The target is cobalamin adenosyltransferase from Alphaproteobacteria, an enzyme that helps make coenzyme B12.

Target sequence: MQQDTGWQGDLPARAVQAALEAAIGEATNCDARIVVIIVDRAGLVVGMLRMPGAFLASNDYAQYKAWTAASFFMSTTEFGEFLFEQSEGVRTGLLDHPKVTALGGGVPIKVDGVVVGAIGVSGASNAIDIACAEAARQACLSGLTSD

Starting minibinder, 78 residues: GAEELKRRLPEVPSDMAAMLAQAHERYLRSGGSEEDRERLERMGEEIAQYFPLAASIARALLAGEMSAEELLRFVREN

The site includes the target's loop residue F55, the neighbouring helix bearing S58 and Y61, and a region formed by L103 and S122 to D129. The starting binder meets it mainly through helix 2. Every structure and binding outcome here is computed, and none is measured.

Each step alters the parent, the best design so far. Substitutions always refer to the binder.

## Step 1: Position 28

What does L28->K in helix 2 do?

Prediction: A predicted gain, and K28 is kept. Neither leucine nor lysine holds a target contact here, so the effect is presumably indirect. Binder D15 adds packing against target S58 and a hydrogen bond to the target's G123 backbone.

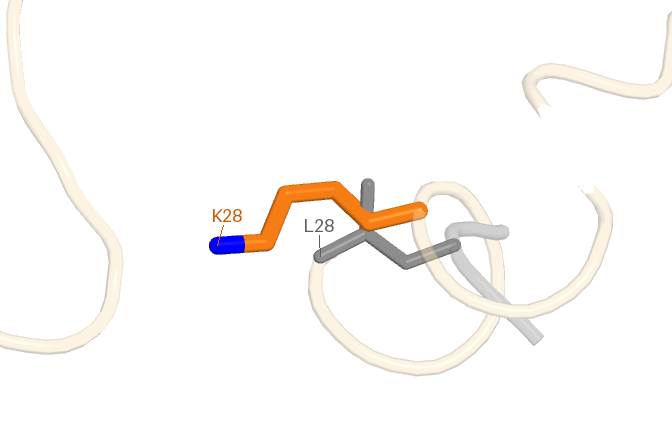
L28->K, with no target residue nearby; close-ups show old side chains gray, new ones orange and target residues blue. Each close-up shows one of several predicted models, with close polar atoms joined by dashes; some don't hold up in repeat predictions, and the text doesn't count them.

## Step 2: Positions 76 and 78

How do R76->S and N78->D in the terminal loop fare?

Prediction: Predicted binding is reduced, so the parent stays. S76 forms a backbone hydrogen bond to target N126, but D78 gives up asparagine's light contacts. Binder S14 also loses its hydrogen bond to target D129, which may contribute.

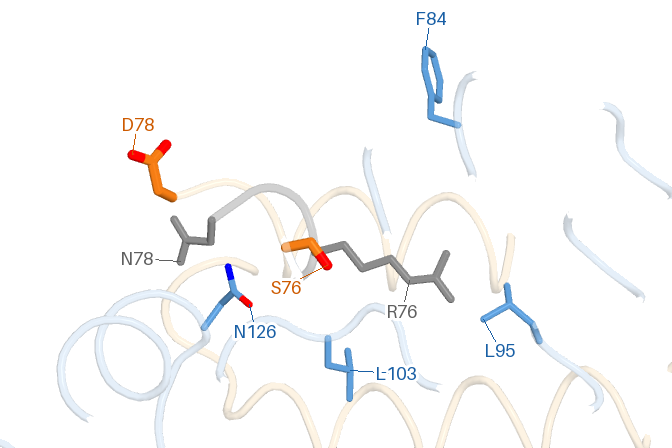
R76->S and N78->D, with target F84, L95, L103 and N126.

## Step 3: Position 50

What follows from Y50->F in helix 3?

Prediction: Predicted affinity falls. Tyrosine rests against target A54 and F55, whereas phenylalanine keeps no stable contact, although binder F51 now reaches F55. The hydroxyl may help position the ring.

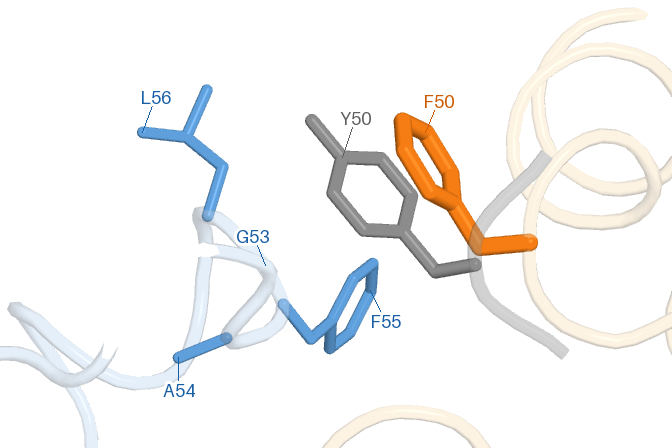
Y50->F, with target G53 to L56.

## Step 4: Positions 10 and 15

What happens with P10->N in helix 1 and D15->K in helix 2?

Prediction: A large predicted loss, with no reliable placement of the binder. P10 only grazes target S125, while D15 hydrogen-bonds to target S58, S122 and G123. A long, positive lysine probably cannot replace that compact acceptor, though neither substitution is tested alone.

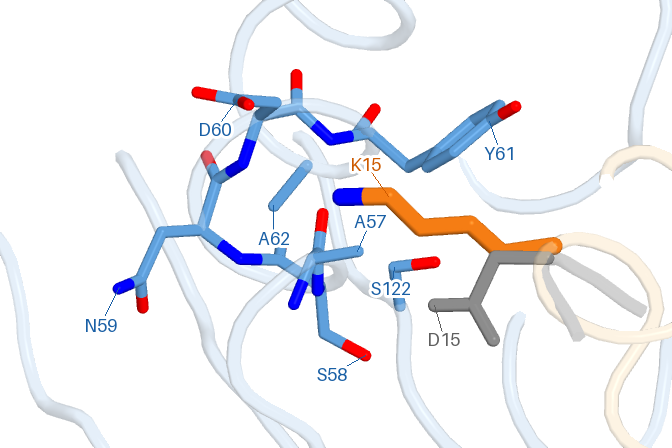
D15->K overlaid on the parent's pose, with target S58, Y61 and S122.

## Step 5: Position 50

How does the larger ring of Y50->W fare?

Prediction: Predicted binding is reduced. Tryptophan retains target F55 but loses A54, and binder D15 stops packing against target S58. The bulkier ring may fit this loop less well.

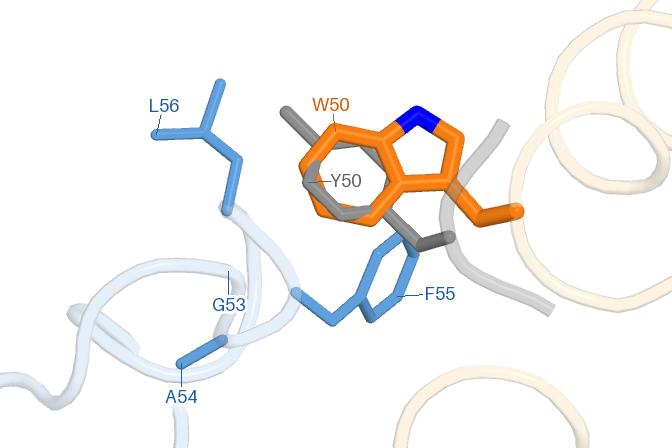
Y50->W, with target G53 to L56.

## Step 6: Position 76

What does R76->N do in the terminal loop?

Prediction: Predicted affinity falls. Arginine's glancing contacts with target L103 and N126 give way to a backbone hydrogen bond to N126. Binder D15, however, loses its bond to target G123, possibly outweighing the addition.

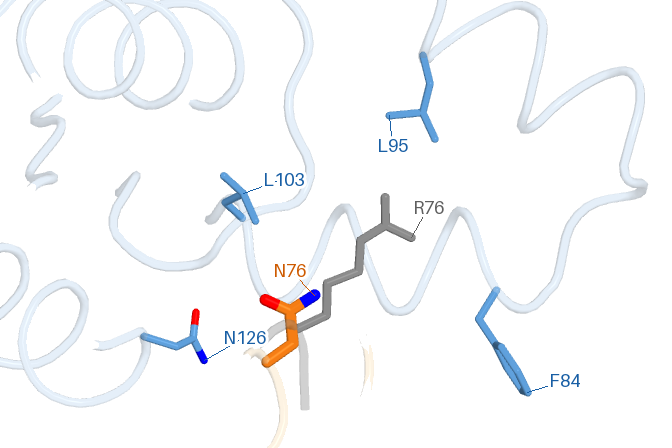
R76->N, with target F84, L95, L103 and N126.

## Step 7: Positions 11 and 16

What comes of E11->V in helix 1 with M16->G in helix 2?

Prediction: A predicted loss, and the binding pose becomes uncertain. E11 only brushes target S125, while M16 lies against target F55. Glycine removes that hydrophobic side chain and may loosen the helix, but V11 could also contribute.

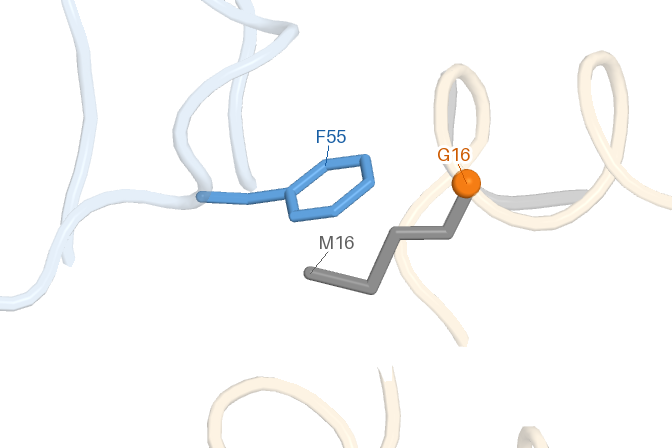
M16->G, with target F55.

## Step 8: Positions 77 and 78

How does the terminal loop respond to E77->R and N78->F?

Prediction: Predicted binding is improved, and both enter the parent. E77 has no lasting contact, and N78 only skims target N126 and A127. Now R77 meets target F84 and forms a salt bridge with E81, while F78 nestles among target L83, F84, R91 and L95. Charge pairing and burial of the ring in this largely hydrophobic patch could each help.

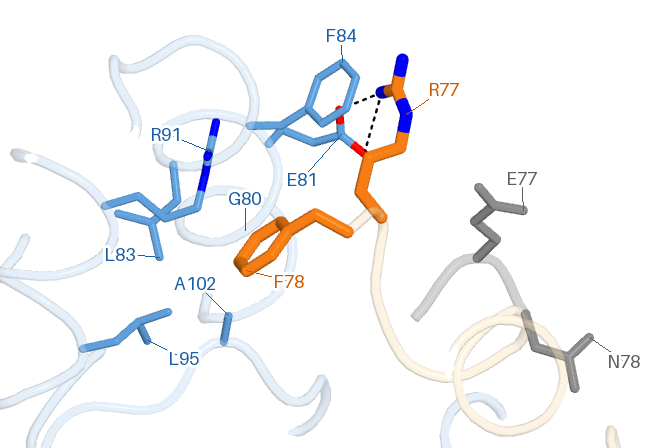
E77->R and N78->F, with the old binder overlaid on the new pose beside target E81, L83, F84, R91 and L95.

## Step 9: Positions 14 and 77

What do S14->Y in helix 2 and R77->W in the loop do?

Prediction: Predicted affinity falls sharply, and the binder cannot be placed with confidence. The small S14 sits against target N126 and hydrogen-bonds to A124 and D129. Tyrosine may crowd that space, while tryptophan cannot keep the salt bridge to target E81. Either could be responsible.

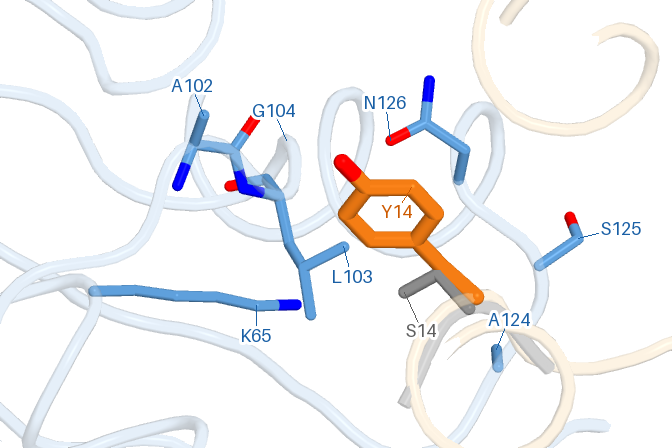
S14->Y overlaid on the parent's pose, with target K65, L103, A124 and N126.

## Step 10: Position 50

What is the effect of shrinking the side chain with Y50->S?

Prediction: A predicted loss. Serine gives up target A54 and F55, though binder F51 comes against F55. Binder P13 and R77 also lose target A124 and E81, respectively. A hydroxyl without the ring appears insufficient.

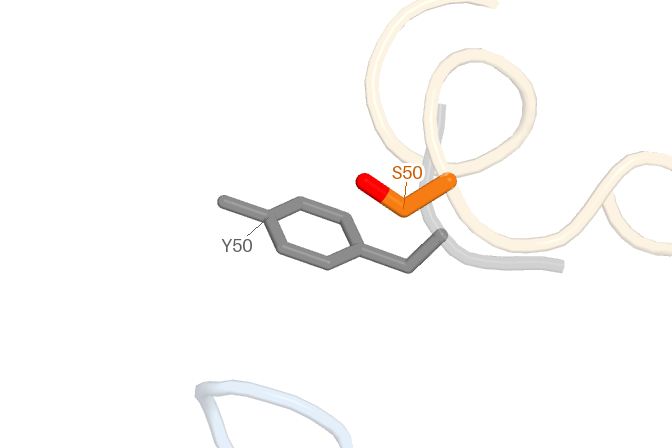
Y50->S, with the old binder overlaid on the new pose and no target residue nearby.

## Step 11: Position 18

How does A18->W in helix 2 fare?

Prediction: Predicted affinity rises, and W18 is carried forward. In the parent, alanine touches only target L103, whereas tryptophan spans Y61 and L103. Its broad ring plausibly covers more of this nonpolar surface.

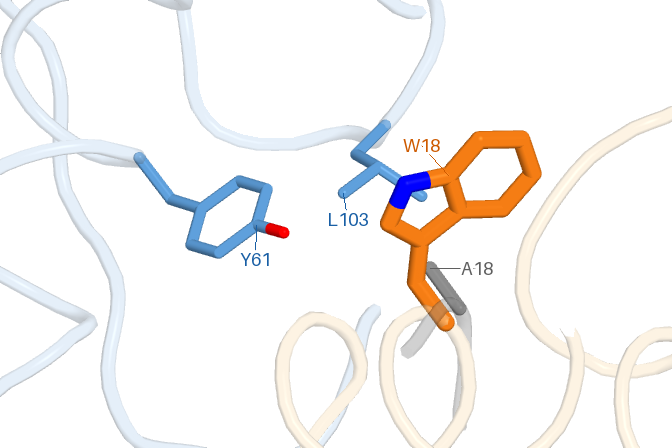
A18->W, with target Y61 and L103.

## Step 12: Position 14

What happens when S14->A removes a hydroxyl?

Prediction: A large predicted loss. Alanine keeps the backbone bond to target A124 and the packing against N126, but loses the hydrogen bond to D129. The pose shifts, and binder D15 trades its bond to target S58 for a salt bridge with K65, close to the like-charged D129. The serine hydroxyl probably helps hold the helix in place.

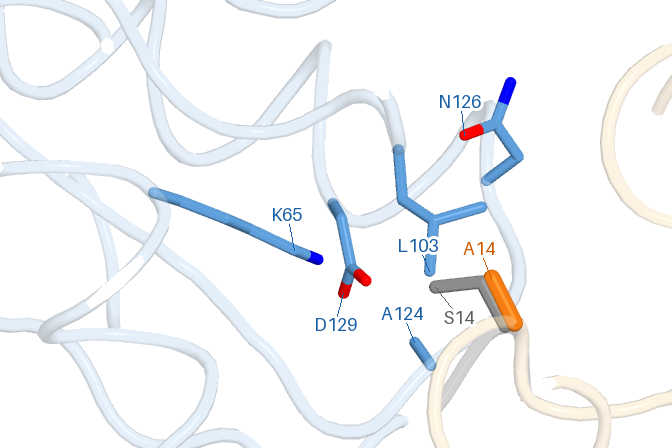
S14->A, with target K65, A124, N126 and D129.

## Step 13: Position 50

What does Y50->F do in the current parent?

Prediction: Predicted binding is greatly reduced. Tyrosine covers target G53, A54 and F55, while phenylalanine keeps only F55. The binder shifts, its S14 and D15 losing hydrogen bonds to target D129 and S58, respectively. Tyrosine's hydroxyl again seems important, although the contacts show no partner for it.

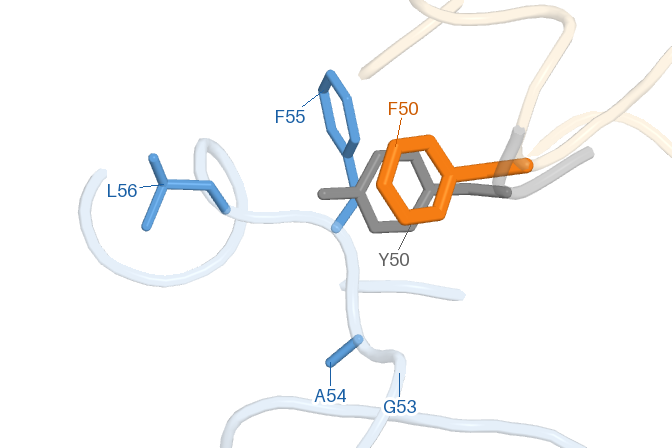
Y50->F, with target G53 to L56.

## Step 14: Positions 14 and 15

How do S14->N and D15->F fare together?

Prediction: Predicted affinity falls. N14 gains hydrogen bonds to target K65, G104 and N126 but loses D129. F15 lies against target F55, A57, Y61 and G123 but cannot bond to S58. Binder M19 and I47 also leave target F55, so the new contacts apparently fail to replace the old.

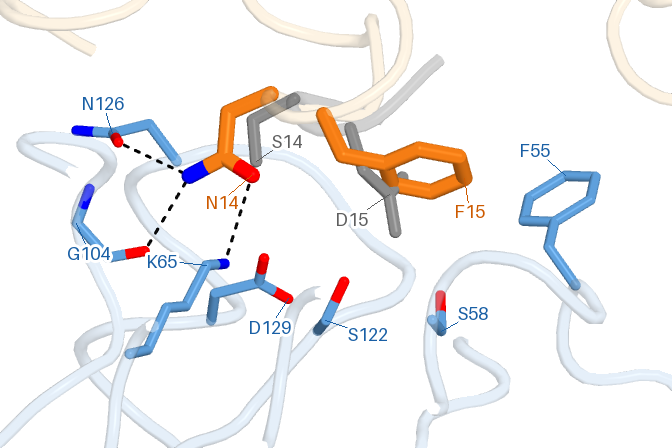
S14->N and D15->F, with target F55, S58, K65, G104, N126 and D129.

## Step 15: Positions 50 and 78

What results from Y50->I with F78->N?

Prediction: A large predicted loss, with a shifted pose. I50 only grazes target F55, and N78 exchanges the patch around target F84 for a backbone bond to A127. Losing either aromatic ring could contribute.

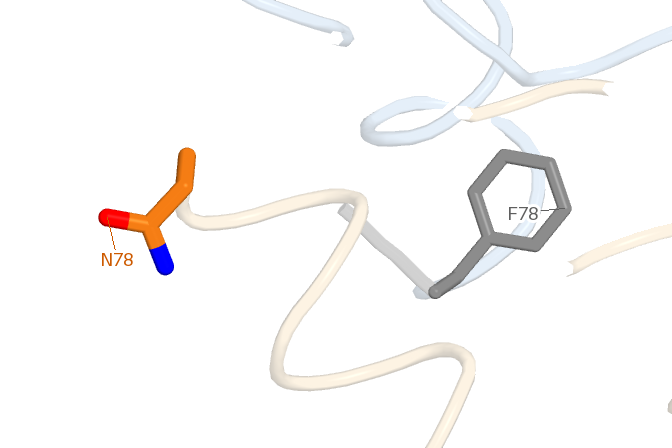
F78->N, with the old binder overlaid on the new pose and no target residue nearby.

## Step 16: Positions 54 and 55

What do A54->L and A55->R in binder helix 4 do?

Prediction: Predicted binding is improved, and both are kept. Neither position steadily touches the target before or after, and binder M19 and Y50 lose target A57 and A54, respectively. The contacts do not explain this gain.

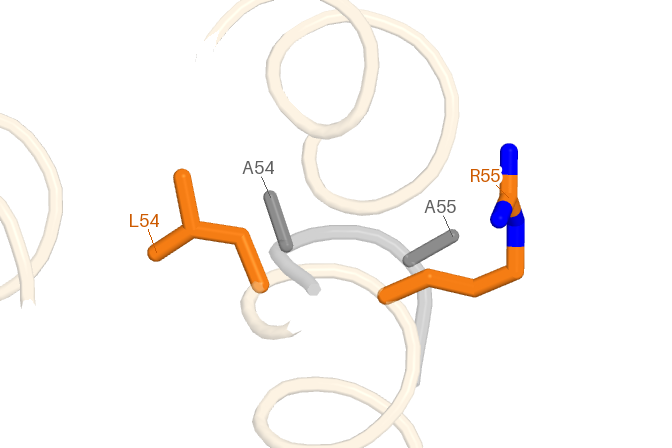
A54->L and A55->R, with no target residue nearby.

## The resulting design

The best design comes from step 16 and carries L28->K, E77->R, N78->F, A18->W, A54->L and A55->R. Its predicted binding is greatly improved over the start, and its interface is modelled with confidence.

Final sequence: GAEELKRRLPEVPSDMAWMLAQAHERYKRSGGSEEDRERLERMGEEIAQYFPLLRSIARALLAGEMSAEELLRFVRRF

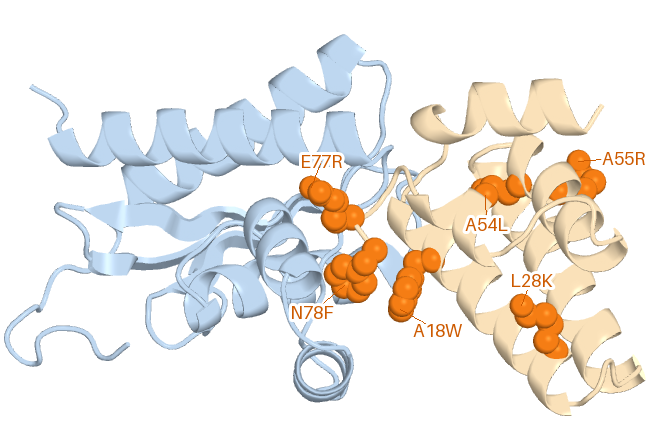
The final complex, with the target pale blue, the binder pale orange and substituted side chains as orange spheres.

## What this target wants

The predictions favor small polar side chains at binder positions 14 and 15: serine bonding to target A124 and D129, and aspartate bonding to target S58, S122 and G123. Around them they favor hydrophobic packing, with binder M16, M19, I47 and Y50 against target F55, and W18 across target Y61 and L103. In the terminal loop, R77 and F78 are favored as a pair beside target F84, although the salt bridge to target E81 is absent from the final model.

The predictions argue against removing the S14 hydroxyl, replacing Y50 even with another aromatic residue, or shortening R76 to a small polar one. Bulky residues at binder positions 14 or 15 and glycine at 16 also look unfavorable, though that evidence comes only from paired substitutions.